# Shaping a nanobody against a HicA family toxin

The target is an addiction module toxin of the HicA family, from Enterobacterales.

Target sequence: MFLKKLTPLKYDEVIRGLKKMGFEIKPKTGTSHEQWVLKNSKGKWVVTVDKHHAPFSRDLIKSMAKQAGLKDRHFHALCRGDATLEDIGFQIIS

Starting nanobody, numbered sequentially: QLQLVESGGGLVQAGGSLRLSCTASGFGNTMGWFRQGPGKEREFVASIRWDGGFTNYADSVKGRFTISRDNAKNTLYLQMNSLKSEDTAVYYCAATTFNGPFISTNPLDFDYWGKGTRVTVSS

Structure prediction before any mutation:
């Protein structure tokens, strides 16, 4: 069950989760933060990750989850490794 | 606040057809149907995006059920054909306003629910 409190996430946990979800890092432009992009036939999502703010607190987790189009508890569970996409009931779209 | 009201349930013989309706006070991004059979957990049946795209069906109903929507009437439909006794359940209309990169079949992803309409398939 992924109803656990939203504990802070390490940078590596967020990156692992984003890769598992199918996000790919966009080449950097200037001094901007990392942008992780997922594009499929349903749409496009961009998650902004600032490594210097890791470990990410509850508010930053909620912000990244919203950018990913996911509920914060699902985003957190995927990043922590507490759940897979299948556990959450998500199906990948090509 | 999105309000959902199902109708169209009833008693039908195996092999028959039934059309469920769900009237909504507005639309979420994705709407769907779930069902709960006797002694079973609530399970995904079908979903559809607000624009009519990205229909998804549980394997158990593919080819027999069709989800559709009429945006002018704020109504979601489930056409159920070739009904079987295992389709007996309370059917729930559900909606989410989240627009994510995946198709969700998990009831916990749906924020708004109707009260359900009962479908009984006799053998």
């Amino acid at each position: 069950m992924f109803l656990k409190k939203l504990t802070p996430l390490k940078y590596d946990e967020v990156i692992r989760g984003l890769k598992k979800m199918g996000f790919e890092i966009k080449p950097k432009t200037g001094t901007s933060h990392e942008q992780w992009v997922l594009k499929n036939s349903k749409g496009k999502w961009v998650v902004t990750v600032d490594k210097h703010h890791a470990p990410f607190s509850r508010d930053l987790i909620k912000s990244m989850a919203k950018q990913a189009g996911l509920k914060d508890r699902h985003f957190h569970a995927l990043c922590r490794g507490d759940a897979t996409l299948e556990d959450i009931g998500f199906q990948i779209i090509s | 606040q999105l309000q959902l009201v199902e109708s169209g349930g009833g008693l039908v013989q195996a092999g028959g057809s039934l059309r469920l309706s769900c009237t909504a006070s507005g639309f979420g991004n994705t709407m769907g149907w779930f069902r709960q059979g006797p002694g079973k957990e609530r399970e995904f049946v079908a979903s559809i995006r607000w624009d009519g795209g990205f229909t998804n069906y549980a394997d158990s109903v593919k080819g027999r059920f069709t989800i559709s929507r009429d945006n002018a009437k704020n109504t979601l439909y489930l056409q159920m054909n070739s009904l079987k006794s295992e389709d007996t359940a309370v059917y729930y209309c559900a909606a989410t306003t989240f627009n994510g990169p995946f198709i969700s079949t998990n009831p916990l992803d749906f924020d708004y629910w109707g009260k359900g309409t009962r479908v009984t398939v006799s053998s």

Every structure and binding verdict here comes from computation, not experiment.

## The long CDR3 loop and the contacts around target K42

Trial 1. Does the binder swap D109A improve predicted binding over the starting design?

Result: Yes, predicted binding improves. Binder D109 hydrogen-bonds to target H74 and rests against both H74 and F90, whereas alanine keeps only the F90 contact. Burying a carboxylate beside a nonpolar ring may cost more than its hydrogen bond repays. The D109A variant becomes the parent, meaning the best design so far, on which new swaps are made.

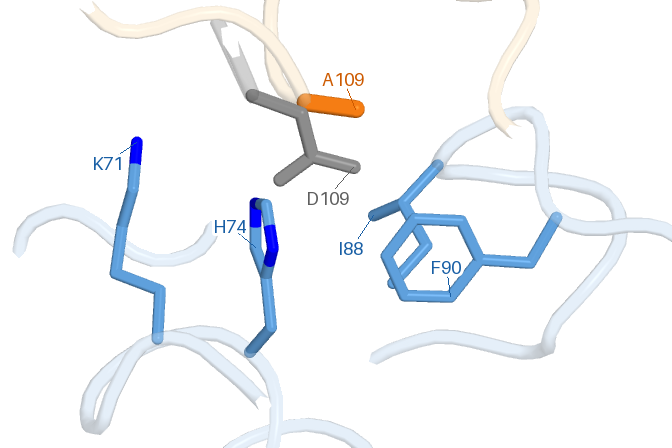
D109A beside target K71, H74, I88 and F90, with the old side chain gray, the new one orange and target residues blue. The close-ups each come from a single predicted structure, whose polar contacts are dashed; the text counts only contacts that most of the models share.

Trial 2. Would R49V give us a better binder than the parent?

Result: No, it is a predicted setback. Binder R49 hydrogen-bonds to the backbone of target K42, while valine merely leans on that residue. Elsewhere, binder N99 gains a hydrogen bond to K42 and binder F102 loses touch with target I92. Arginine's reach and hydrogen-bond donors are probably what valine lacks.

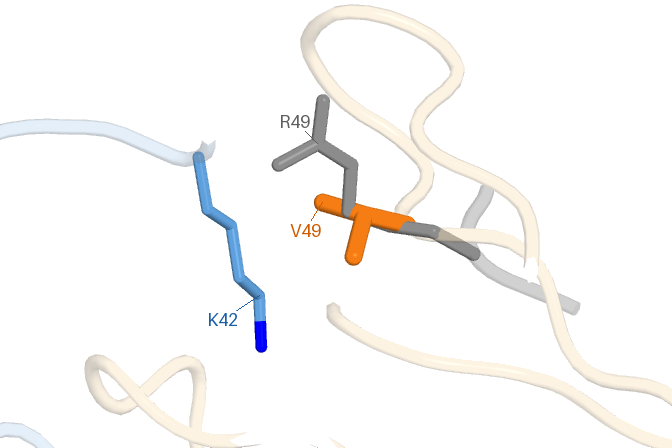
R49V next to target K42.

Trial 3. Should G100P together with I103L be considered a downgrade from the parent?

Result: No, the pair is a predicted upgrade. Binder P100 retains glycine's backbone hydrogen bond to target K42, gives up the one to G69, and adds packing against L70 and F90. Binder L103 keeps the backbone pairing with target Q91 and the contact with I93, and now packs against Q91, which binder F102 stops doing.

Proline may stiffen the loop while covering nonpolar surface, but neither swap is tested alone, so the credit cannot be divided. Both are carried forward.

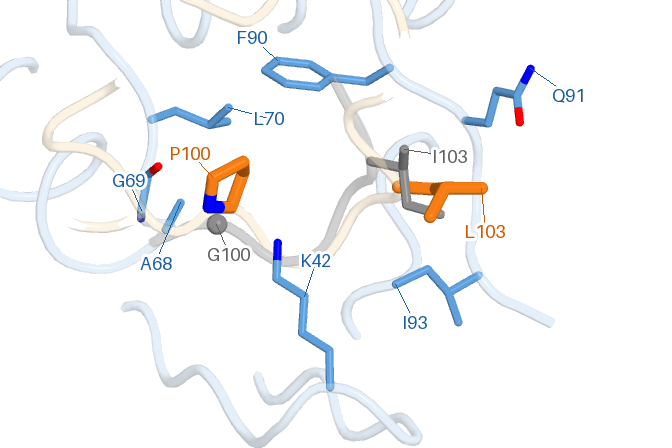
G100P and I103L among target K42, G69, L70, F90, Q91 and I93.

Trial 4. How does a variant with R49E and L103Q compare with the parent in affinity?

Result: It is predicted to fall short. Binder E49 packs against target K42 and forms a salt bridge with it, replacing arginine's bond to the K42 backbone. Binder Q103 still pairs with the backbone of target Q91 and touches I93, but no longer packs against Q91. Binder S104 gains a hydrogen bond to the backbone of target G89. Either swap could be responsible, and the new polar contacts evidently do not compensate.

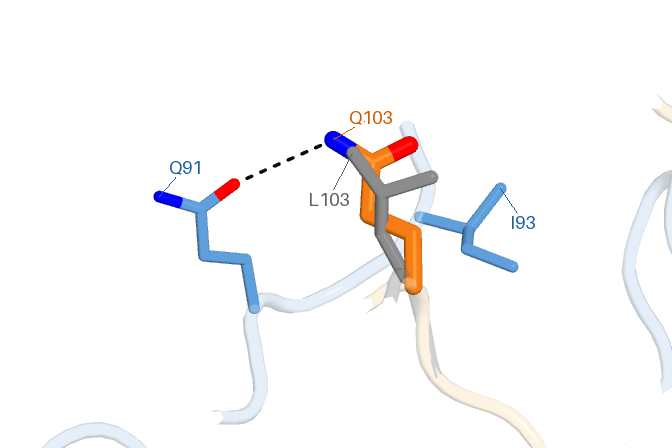
L103Q beside target Q91 and I93.

## The target surface from G69 to H74

Trial 5. True or false: relative to the parent, F98H favors binding.

Result: False; it is predicted to disfavor binding strongly. Binder F98 lies across target G69, L70 and K71. Histidine keeps L70 and K71 but loses G69, and binder P100 also comes away from target L70. A smaller, more polar ring seems a poor cover for this patch.

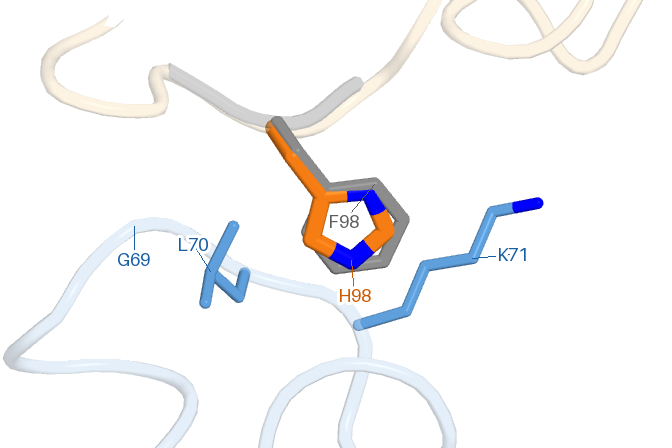
F98H against target G69, L70 and K71.

Trial 6. Does combining N99G with A109L improve on the parent's binding?

Result: No, predicted binding declines sharply. In the parent, the backbone of binder N99 hydrogen-bonds to target W45 and G69, and binder A109 sits against target F90. The variant cannot be placed reliably on the target, so its contacts are unknown. Glycine might loosen the loop, or leucine might crowd the space beside F90.

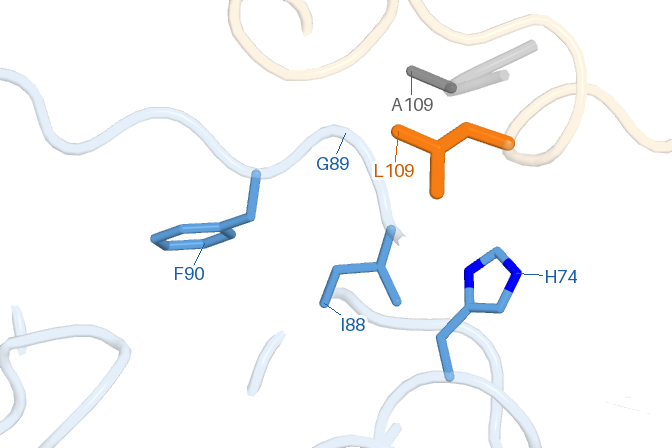
A109L with target H74, I88, G89 and F90.

Trial 7. Would trading the parent for its D111Y variant improve our binder?

Result: No, it is predicted to be a lateral change. Binder D111 forms a salt bridge with target K71. Tyrosine instead lies against target K71 and H74 and hydrogen-bonds to H74. Binder P100 gains contact with target G69, while binder F54 loses target I93. The exchanges appear to balance, and the parent keeps D111.

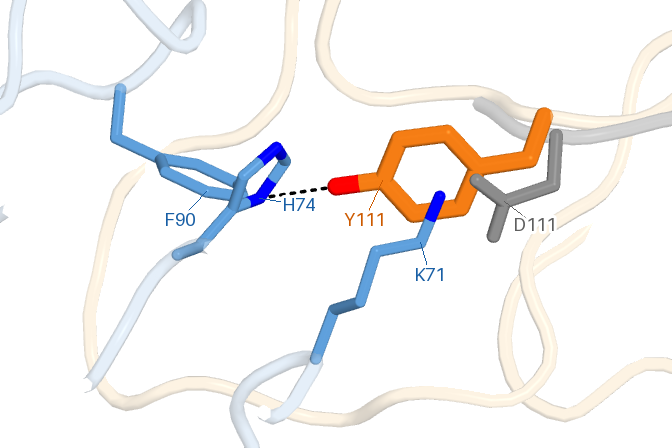
D111Y near target K71, H74 and F90.

Trial 8. Is F98V a downgrade from the parent?

Result: Yes, it is a predicted downgrade. Like histidine, valine at binder position 98 holds on to target L70 and K71 but misses G69, and binder P100 again loses L70. Binder D111 adds packing against target K71. The penalty is milder than with histidine, which suggests that nonpolar character matters more here than simply having a ring.

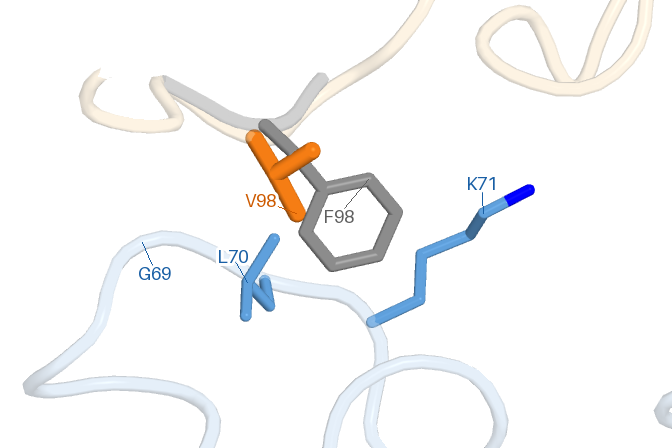
F98V against target G69, L70 and K71.

Trial 9. True or false: F98S strengthens binding relative to the parent.

Result: False; predicted binding is much weaker. Serine only grazes target G69 and K71, and neither it nor binder P100 packs against target L70. Binder D111 again settles against K71, without rescuing the design. Serine has neither the bulk nor the nonpolar surface of phenylalanine, which probably explains why it fares worse than valine.

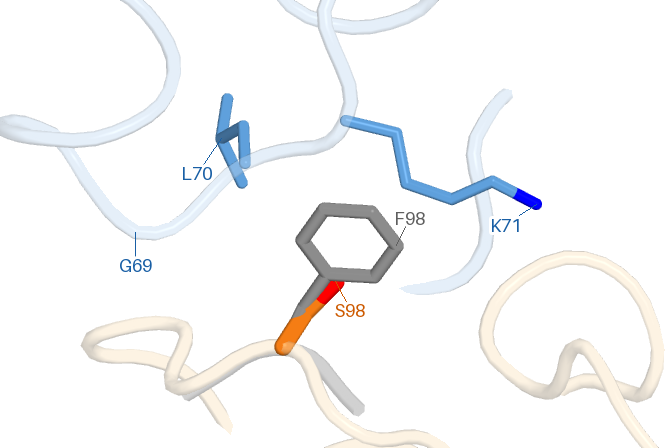
F98S with target G69, L70 and K71.

## The CDR3 tip between target W45 and I93

Trial 10. How does pairing P101V with S104M compare with the parent in affinity?

Result: It falls far short in the prediction. In the parent, binder P101 nestles against target L38 and W45 and makes a backbone hydrogen bond to N40, while binder S104 touches target F90. No trustworthy bound arrangement emerges for the variant. Losing proline's constraint and forcing in a long methionine are both plausible causes, and this trial cannot separate them.

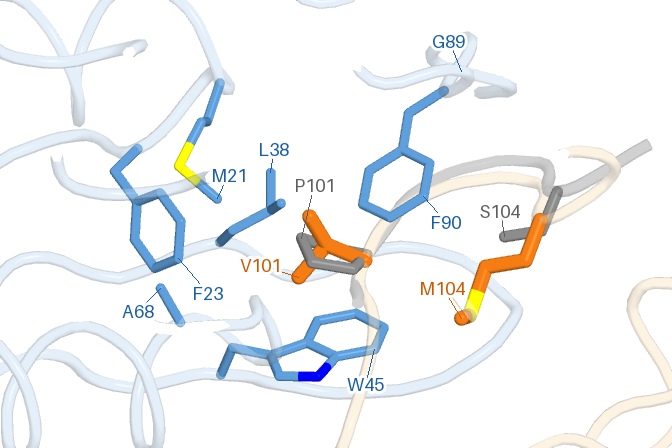
P101V and S104M among target M21, F23, L38, W45 and F90.

Trial 11. Does S104R improve binding over the parent?

Result: No, predicted binding declines steeply. Arginine keeps serine's contact with target F90 but brings a positive charge close to target K42. Repulsion is the likely cost, perhaps compounded by size. New contacts from binder P100 to target G69 and from binder A109 to target G89 do not make up for it.

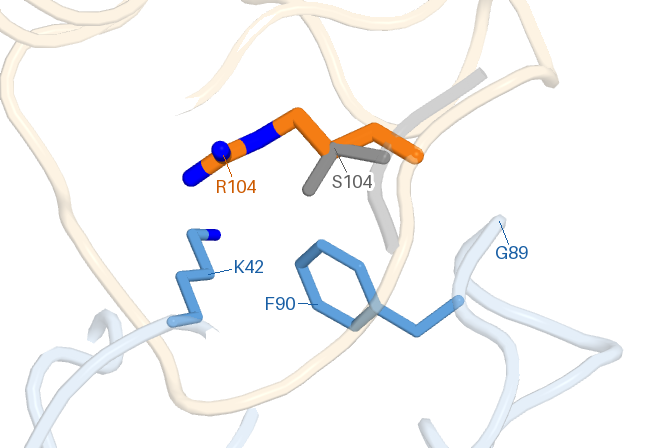
S104R near target K42, G89 and F90.

Trial 12. Would F98Y plus N99L give us a better binder than the parent?

Result: No, it is a large predicted setback. Binder Y98 touches target L70 and K71 but drops phenylalanine's contact with G69. Binder L99 keeps the backbone hydrogen bond to target W45 and loses the one to G69. Binder P100 also leaves target L70. Both positions let go of G69, so the loss cannot be pinned on tyrosine's hydroxyl alone.

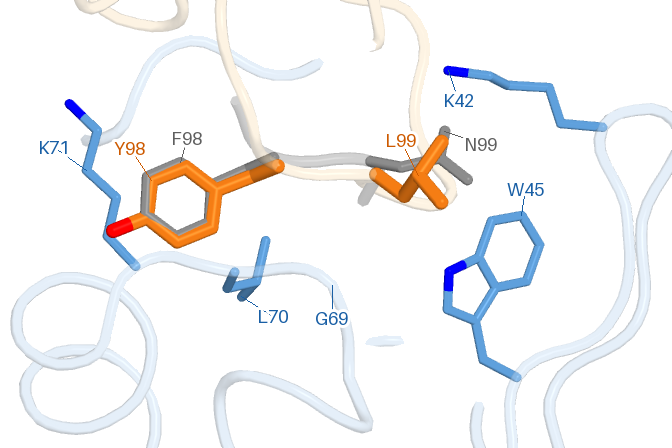
F98Y and N99L with target K42, W45, G69, L70 and K71.

Trial 13. Should R49V combined with F102L count as a downgrade from the parent?

Result: Yes, it is a severe predicted downgrade. Binder F102 occupies a nonpolar pocket formed by target M21, L70, L85, F90 and I92, with its backbone bonded to K42. Leucine loses all of this and just brushes target Q91 and I93. Binder V49 scarcely reaches target K42, whose backbone arginine had bonded. R49V alone costs less in an earlier parent, so the vacated pocket probably adds to the damage.

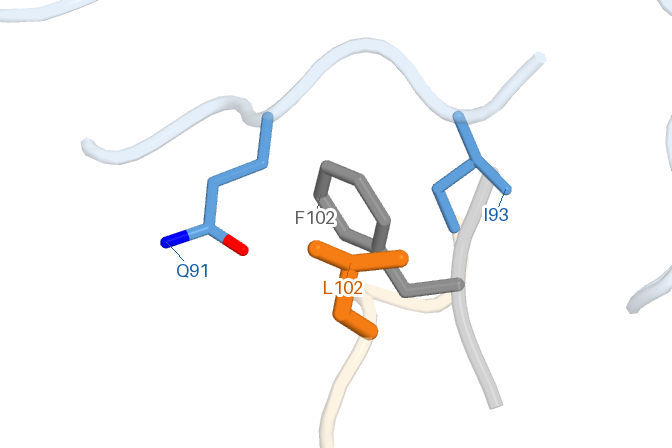
F102L near target Q91 and I93, with the parent overlaid on the variant's pose.

Trial 14. How does the affinity of L103M compare with the parent's?

Result: It is predicted to match the parent closely. Methionine reproduces leucine's backbone pairing with target Q91 and its packing against Q91 and I93, although binder F54 loses contact with target I93. This site seems to accept either nonpolar side chain. The parent keeps L103.

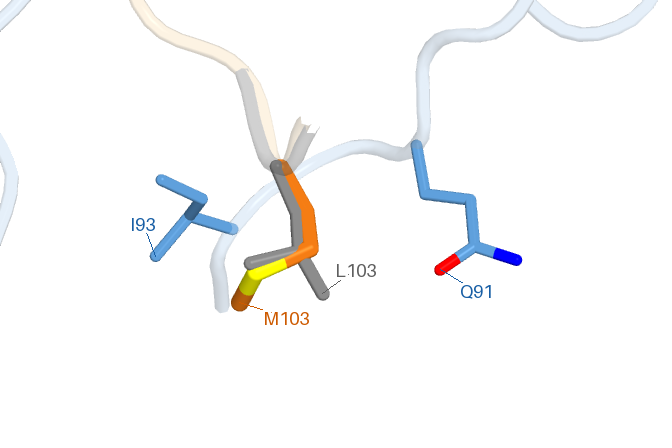
L103M beside target Q91 and I93.

Trial 15. True or false: N99V favors binding relative to the parent.

Result: False; it is expected to disfavor binding heavily. Valine preserves the backbone hydrogen bond to target W45 but loses asparagine's backbone pairing with target G69, and binder P100 slips off target L70. Side chains influence backbone shape, and asparagine adopts conformations that branched valine resists. A role in shaping the loop would also fit the variants containing G99 and L99, though both carry another swap.

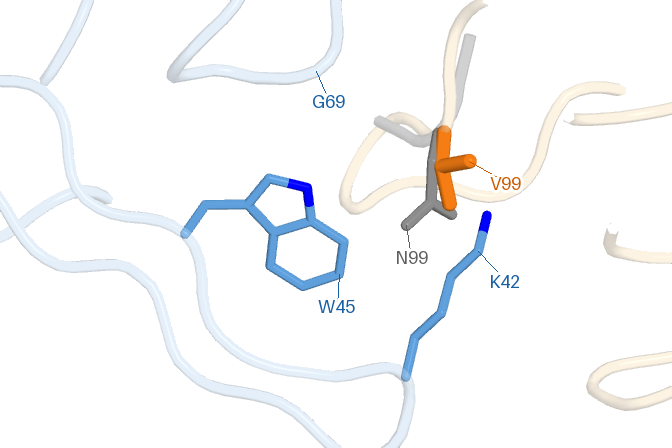
N99V near target K42, W45 and G69.

## The target loop around G89 and F90

Trial 16. Does N106G improve binding over the parent?

Result: Yes, predicted binding improves. Binder N106 simply rests against target G89, whereas glycine forms a hydrogen bond with it, backbone to backbone. Binder T105 also gains a backbone pairing with G89 and packs against target Q91, and binder L108 meets target I88. Removing the side chain probably lets the main chains fit together more closely. N106G joins the parent.

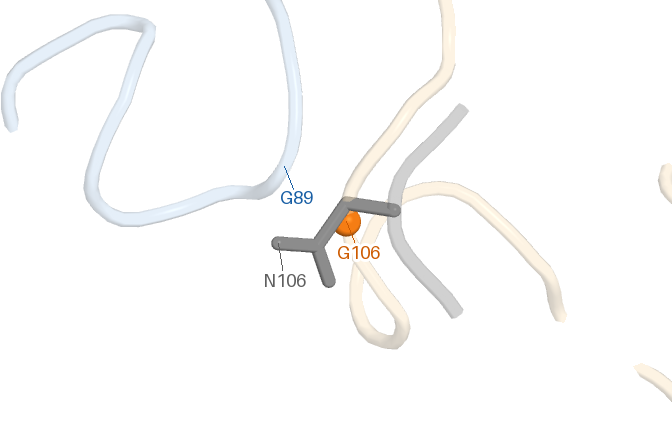
N106G next to target G89.

Trial 17. Would replacing the parent with its F102E variant improve our binder?

Result: No, it is a major predicted setback. Binder F102 fills the pocket lined by target M21, L70, L85, F90 and I92, but the glutamate variant yields no dependable model of the complex. Burying a charge among nonpolar side chains is costly, which is the likely explanation.

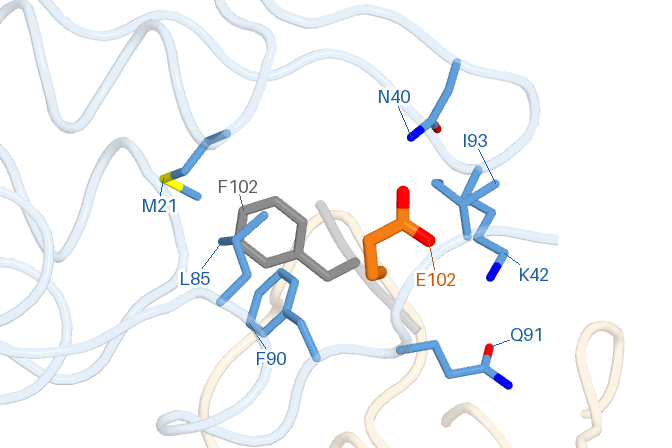
F102E with target M21, N40, K42, L85, F90, Q91 and I93.

## The whole interface

The best design comes from trial 16 and carries G100P, I103L, N106G and D109A. It is predicted to bind far better than the starting nanobody, and its interface is modelled with confidence.

Final sequence: QLQLVESGGGLVQAGGSLRLSCTASGFGNTMGWFRQGPGKEREFVASIRWDGGFTNYADSVKGRFTISRDNAKNTLYLQMNSLKSEDTAVYYCAATTFNPPFLSTGPLAFDYWGKGTRVTVSS

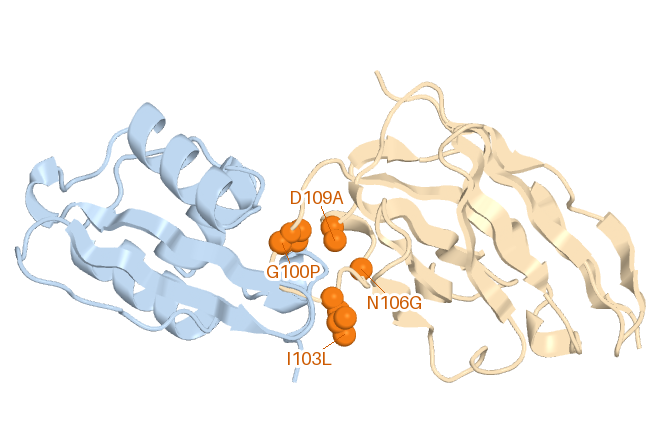
The final complex, with the target pale blue, the binder pale orange and side chains that differ from the start as orange spheres.

The predictions favor a nonpolar CDR3 whose shape supports backbone hydrogen bonds. Binder F102 fills the target's hydrophobic pocket, and binder F98 covers target G69, L70 and K71. Between them, binder N99 appears to set the backbone geometry, while P100 meets target L70 and F90 and binder P101 meets target L38 and W45. The evidence for both prolines comes only from paired swaps.

Along target I88 to I93, the predictions favor leucine or methionine at binder position 103, followed by small residues: serine at 104, glycine at 106 and alanine at 109. Arginine is preferred at binder position 49, where it reaches the backbone of target K42. Binder position 111 accepts either aspartate or tyrosine beside target K71.

On the binder, the predictions argue against a charge at 102, smaller or more polar residues at 98, valine at 49 or 99, aspartate at 109, and a positive side chain at 104, close to target K42.